Designing a minibinder against ApaG

An arginine stands out on one strand of the target, at a site that also offers tyrosines, exposed backbone and acidic side chains. The target is the Co2+/Mg2+ efflux protein ApaG from Bacteroidota, and the binder is a 65-residue minibinder with two helices and two strands.

Target sequence: MITAITEGIKISVESHYKSEYSRIDGSTYYFDYRISIENRNPFTVQLMRRDWFIYDSLDAPKYVSGEGVVGQQPILEPGEIYTYSSGCELSSEIGYMTGHYTFQVTASGKEFPVMIPRFELILPAKLN

Starting binder: NELEDYLEKLAKLRVTLEEAEELKKEAKRKLKEHGLENQYTVIIKKDEDDDDDDDKPYRVIAIQI

Predicted starting complex, target first:
Amino acid sequence: MITAITEGIKISVESHYKSEYSRIDGSTYYFDYRISIENRNPFTVQLMRRDWFIYDSLDAPKYVSGEGVVGQQPILEPGEIYTYSSGCELSSEIGYMTGHYTFQVTASGKEFPVMIPRFELILPAKLN
Amino acid sequence: NELEDYLEKLAKLRVTLEEAEELKKEAKRKLKEHGLENQYTVIIKKDEDDDDDDDKPYRVIAIQI
Repeated sequence: MITAITEGIKISVESHYKSEYSRIDGSTYYFDYRISIENRNPFTVQLMRRDWFIYDSLDAPKYVSGEGVVGQQPILEPGEIYTYSSGCELSSEIGYMTGHYTFQVTASGKEFPVMIPRFELILPAKLN
Repeated sequence: NELEDYLEKLAKLRVTLEEAEELKKEAKRKLKEHGLENQYTVIIKKDEDDDDDDDKPYRVIAIQI
């Protein structure tokens, strides 16, 4: 589990290789990830957008930008935790993801970036 | 809306592996038509049901990255 805190927003990430979804078509490696977001600020925020950088050791890097996460723009009151899961497919056994979320302070409309810590997308056999 | 309905129905459809491979190709094409091919990964998931009578254990799921 990898954790970072930006502007009072705590991001925690766990990722796992999912062999049951990998290589069914003979060429892909699927990883899921679970992200927990905790608002440690005394004010309410809303997750507006996500920006991903995806490194794949056998392919060109990919950039993904979009509104929200998994079809939602969650609003987090002080102390609230939001958790979601998703996934990423690589053409290799080794890569990583990193990026940021854009959050908005609901009362003021001010936006600020929140870093997503780099997490590895590596098959367990490549780890000790 | 129309793409969202398509993807939702696709995720509920149980199919054979051969059908899943074709549906995966079709889903990727539809995502590309809507400019969303880089926003999703499309996987084939086998249901973990141990019933040997199940001839259609696969689903095709689009997952937003």

That arginine, R50, initially meets binder Q39, Q64 and I65. Binder I43, K45 and I63 lie against the patch formed by target Y21 and Y30, while binder I44 and K24 reach the target loop holding I24 and D25.

All structures and outcomes here are computed, not measured, with each effect judged by comparing predicted interfaces. Every step alters the running best and is compared with it.

What happens when the binder takes E21→K in its second helix, I63→V in its second strand and I65→E at its tip?

The predicted effect is negative, and the starting design stays. Originally, E21 grazes target I24, I63 rests on target Y30 and S86, and I65 meets target R50 and V64. The variant cannot be placed reliably, so its contacts are unknown, and no single change can be blamed.

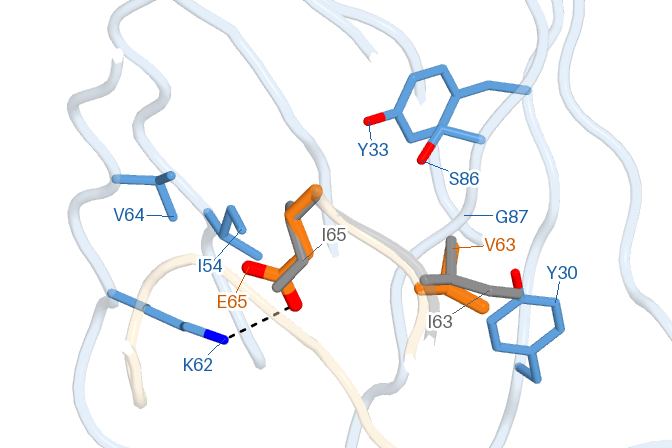
I65→E and I63→V are shown near target Y30, I54, V64 and S86, with old side chains gray, new ones orange and target residues blue. In every panel, a dashed line is a polar contact in that particular model; the text counts only contacts that most of the models share.

How does I43→N, in the binder's first strand, fare?

It ranks far worse and is dropped. Isoleucine lies against the rings of target Y21 and Y30, whereas the asparagine variant has no dependable pose. A small polar amide is probably a poor substitute for hydrocarbon on this aromatic patch.

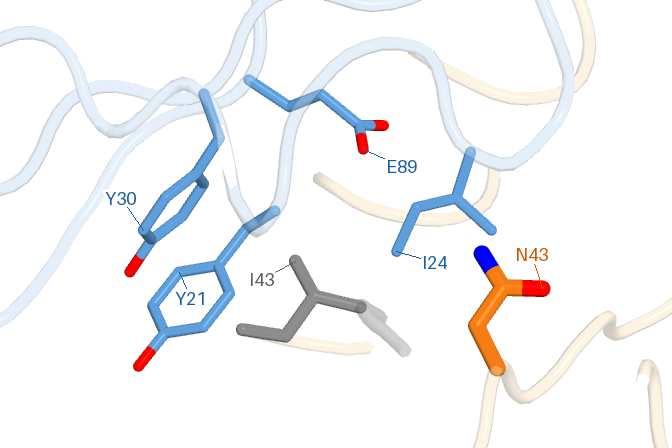
I43→N is laid onto the earlier design's pose, beside target Y21, I24, Y30 and E89.

What does K9→R do in the binder's first helix?

Computed binding stays about level, so K9 remains. Neither residue makes a lasting contact with the target, and the swap preserves the positive charge.

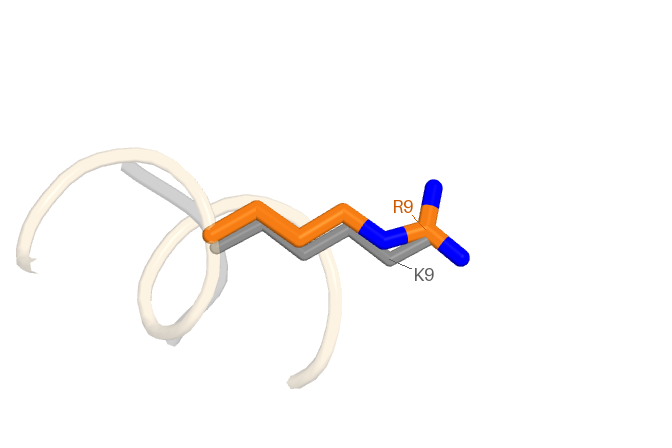
K9→R is shown with no target residue close enough to draw.

What follows from Q64→V in the binder's second strand?

This is a predicted gain, and it becomes the running best. Glutamine leans on target R50 and hydrogen bonds to the backbone of target V70 and G71. Valine keeps only the main-chain hydrogen bond to target S86, but binder E21, K24 and I44 now settle against target D25. Valine's preference for strands may steady the binder enough to outweigh the lost bonds.

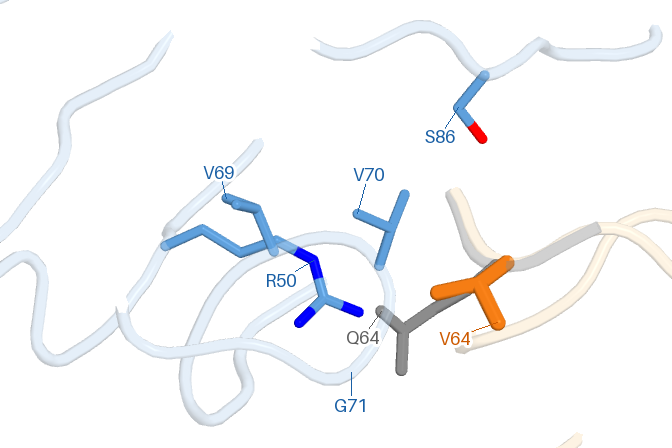
Q64→V is shown among target R50, V70, G71 and S86.

How does the design respond to T41→V in the binder's first strand?

Computed binding goes down, and T41 stays. Threonine hydrogen bonds to the backbone of target E89. Valine, similar in shape but without a hydroxyl, only rests against target Y30 and E89, and binder E21, K24 and I44 lose their packing with target D25. The hydroxyl seems to help position the strand.

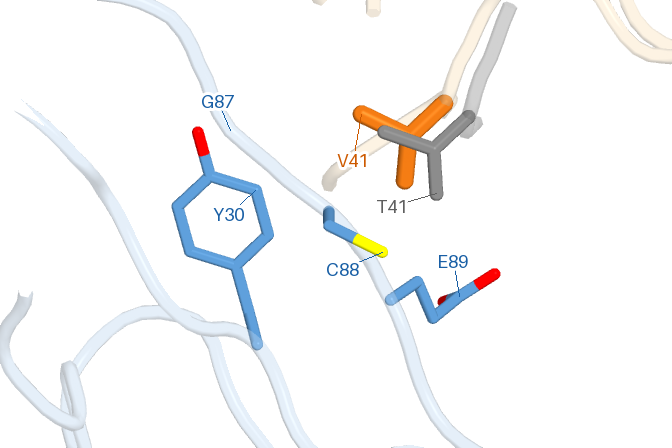
T41→V is shown beside target Y30, C88 and E89.

What is the effect of I65→G at the binder's C terminus?

The result is a large predicted loss, so isoleucine is retained. I65 nestles against target I54 and V64 while its backbone hydrogen bonds to target R50. With glycine, no trustworthy pose emerges, plausibly because a hydrophobic anchor is gone and the chain end is more flexible.

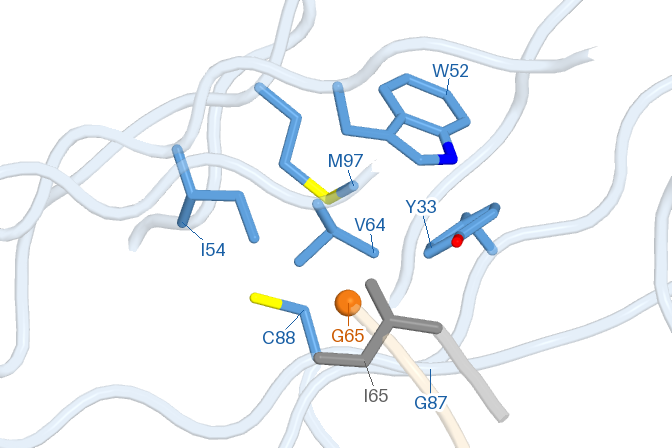
I65→G is shown with target Y33, W52, I54, V64 and M97.

Where does K24→N, in the binder's second helix, leave the design?

It ranks worse and is set aside. Lysine lies along target D25 and forms salt bridges with both D25 and E89, but the shorter, neutral asparagine holds no consistent contact. Binder E21 and I44 also slip off target D25. A new hydrogen bond from binder T41 to target E89 apparently cannot replace the charge pairing.

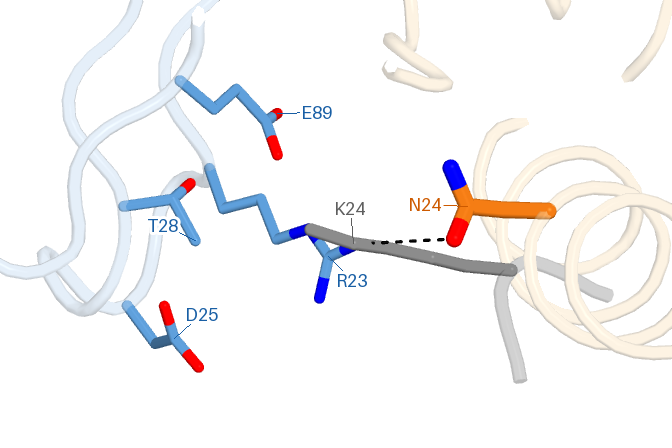
K24→N is shown near target R23, D25, T28 and E89.

What comes of I44→R in the binder's first strand?

The variant is predicted to bind worse, so I44 stays. Isoleucine covers target I24 and D25, while arginine only skims target E20, Y21 and S22. Salt bridges appear from binder E21 to target R23 and from binder K28 to target E89, yet binder E21 and K24 lose their hold on target D25, including K24's salt bridge. A snug nonpolar fit against this loop appears to matter more than the new charge pairs.

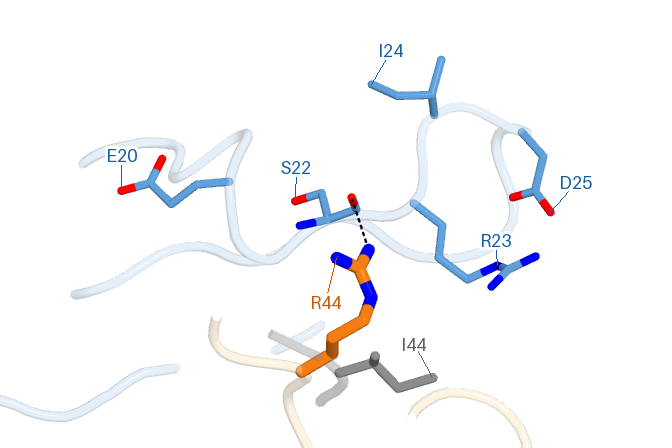
I44→R is shown alongside target E20, S22, R23, I24 and D25.

How does N38→F, in the loop before the binder's first strand, turn out?

Its predicted effect is negative, and it is not kept. Asparagine brushes target K62, Y63 and V64, and phenylalanine sits more firmly on K62. Binder K28 gains a salt bridge to target E89, but binder E21, K24 and I44 stop pressing on target D25. The bulky ring may shift the binder at that loop's expense.

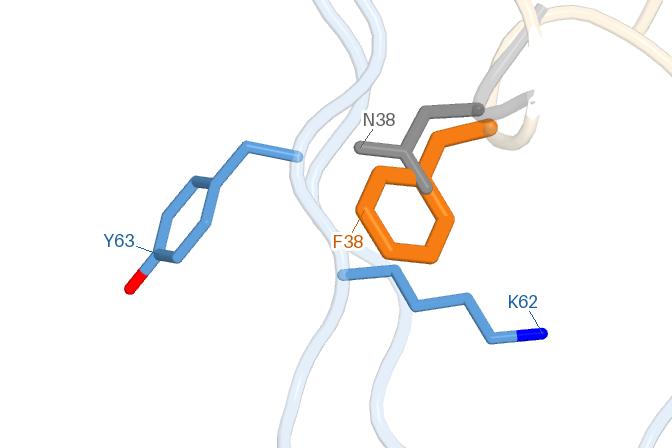
N38→F is shown next to target K62 and Y63.

What does E21→K, in the binder's second helix, do by itself?

Computed binding goes up sharply, giving a new running best. Both side chains lie against target D25, and no new salt bridge appears. The likely reason is electrostatic, since a positive charge replaces a negative one beside an aspartate. This suggests that the first step's loss came from its other changes, although the design has since changed at position 64.

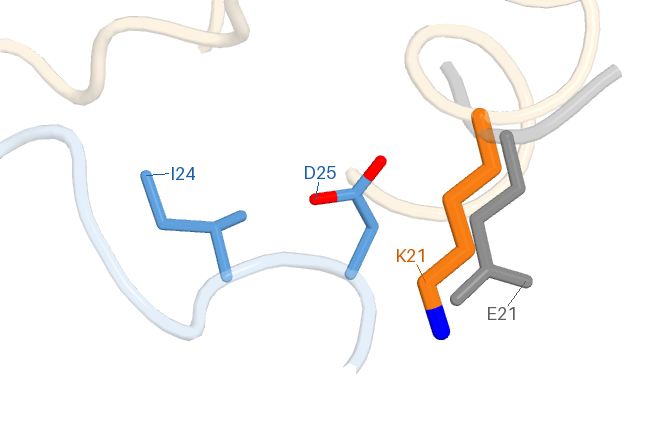
E21→K is shown beside target I24 and D25.

And what of N38→K, back in the loop before the binder's first strand?

This brings a predicted loss, and N38 remains. Either residue only grazes target Y63 and V64, so the local contacts do not explain it. The cost may lie at binder T41, which loses its contact with target C88 and its hydrogen bond to the backbone of target E89.

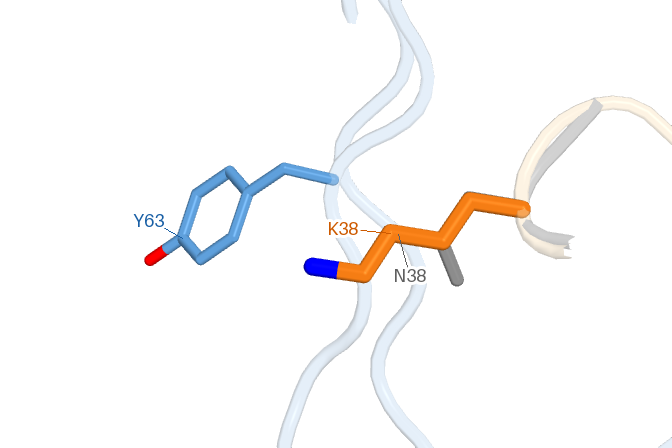
N38→K is shown near target Y63.

How does D52→G, in the loop between the binder's strands, compare?

It ranks about the same and is not carried forward. Neither aspartate nor glycine engages the target steadily, which probably explains the indifference.

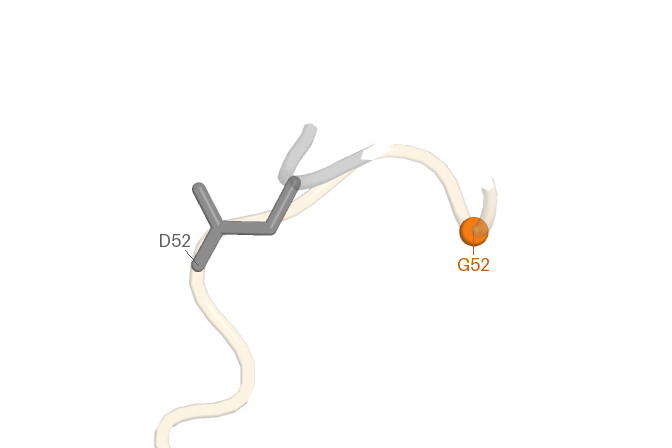
D52→G is shown with the old binder laid onto the new pose and no target residue near enough to draw.

What happens with I43→L, I44→Y and I63→W together, across both binder strands?

The design is predicted to bind far worse, and all three isoleucines stay. L43 keeps target Y30 but loses Y21 and E89, Y44 still meets target I24 and D25, and W63 keeps target S86 but loses Y30. Binder K24 no longer lies against target D25, nor binder I65 against target I54, and binder T41 loses its bond to target E89. Shape seems to count as well as hydrophobicity, though the changes cannot be judged separately.

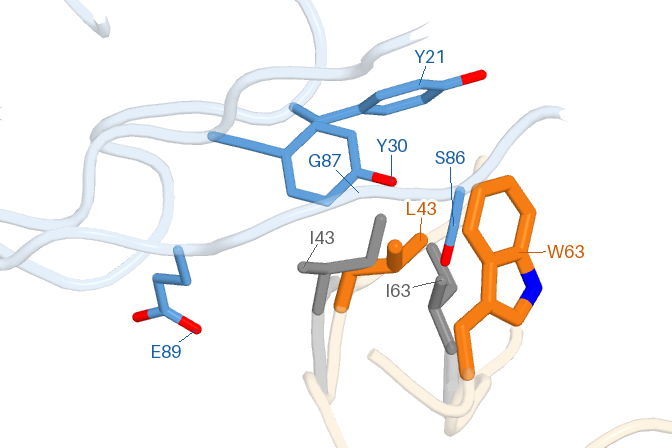
I63→W and I43→L are shown with target Y21, Y30, S86 and E89.

What does Q39→E bring to the loop before the binder's first strand?

The predicted effect is roughly neutral, so Q39 stays. Glutamine hydrogen bonds to target R50 and the backbone of target S65. Glutamate makes a salt bridge with R50 instead, while binder I63 loses touch with target S86. The gains and losses may simply cancel.

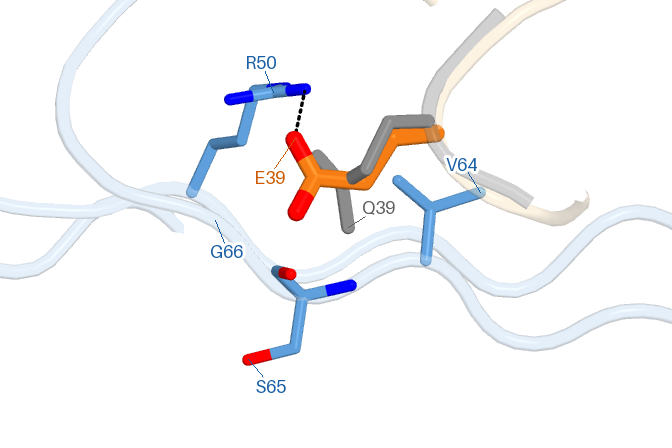
Q39→E is shown beside target R50, V64, S65 and G66.

How does N1→S at the binder's N terminus fare?

Computed binding is essentially unchanged, and N1 is retained. This end of the chain has no persistent contact with the target in either form.

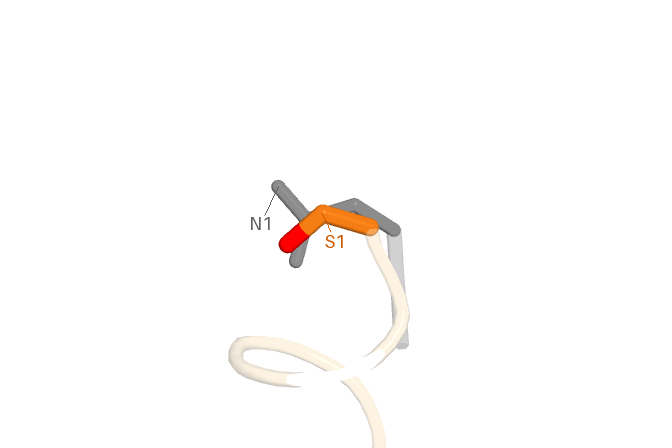
N1→S is shown with no target residue within drawing range.

What results from combining L36→E in a binder loop, K45→I in its first strand and V64→L in its second?

The combination ranks better and becomes the running best. Position 36 has no stable target contact before or after, and I45 rests on target Y21 as lysine did. L64 keeps the main-chain bond to target S86 and adds contact with target R50 and V70. Leucine's longer reach and a more hydrophobic partner for Y21 could both help, but neither is tested alone.

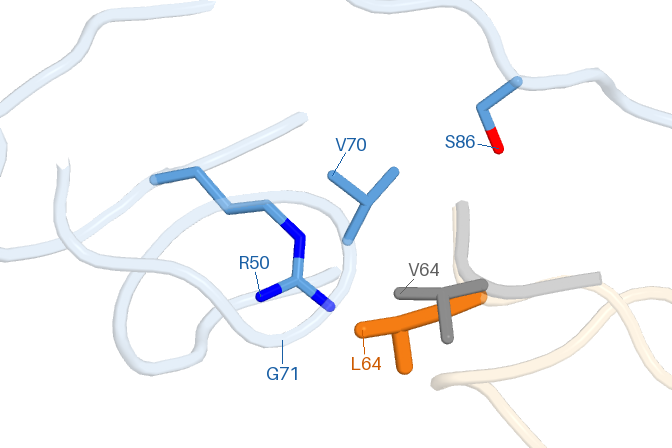
V64→L is shown among target R50, V70, G71 and S86.

This design is the best overall. It carries E21→K, L36→E, K45→I and Q64→L, reached by way of valine. It ranks far better than the start, and its interface is predicted with confidence.

Final binder: NELEDYLEKLAKLRVTLEEAKELKKEAKRKLKEHGEENQYTVIIIKDEDDDDDDDKPYRVIAILI

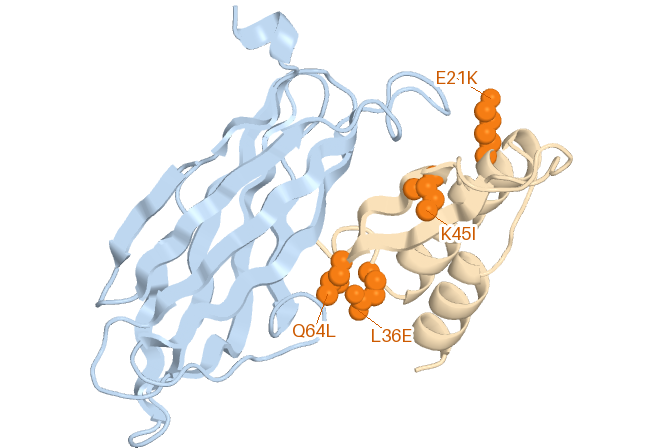
The whole final complex shows the target in pale blue and the binder in pale orange, with side chains that differ from the start as orange spheres.

The predictions favor a binder with branched hydrophobic side chains along its strands and tip: I43, I45 and I63 on the target's Y21 and Y30 patch, I44 against target I24 and D25, and I65 against target I54. At binder position 64, valine is preferred to glutamine, and leucine fits in the best design, with the backbone bond to target S86 kept throughout.

They also favor lysines at binder positions 21 and 24, facing target D25, with K24 reaching target E89 too. Binder T41 supplies a hydroxyl for the backbone of E89, and either glutamine or glutamate at binder position 39 suits target R50. They disfavor an acid at binder position 21, asparagine at 24 or 43, valine at 41, arginine at 44, glycine at 65, phenylalanine or lysine at 38, and replacing isoleucines 43, 44 and 63 together with leucine and large aromatics.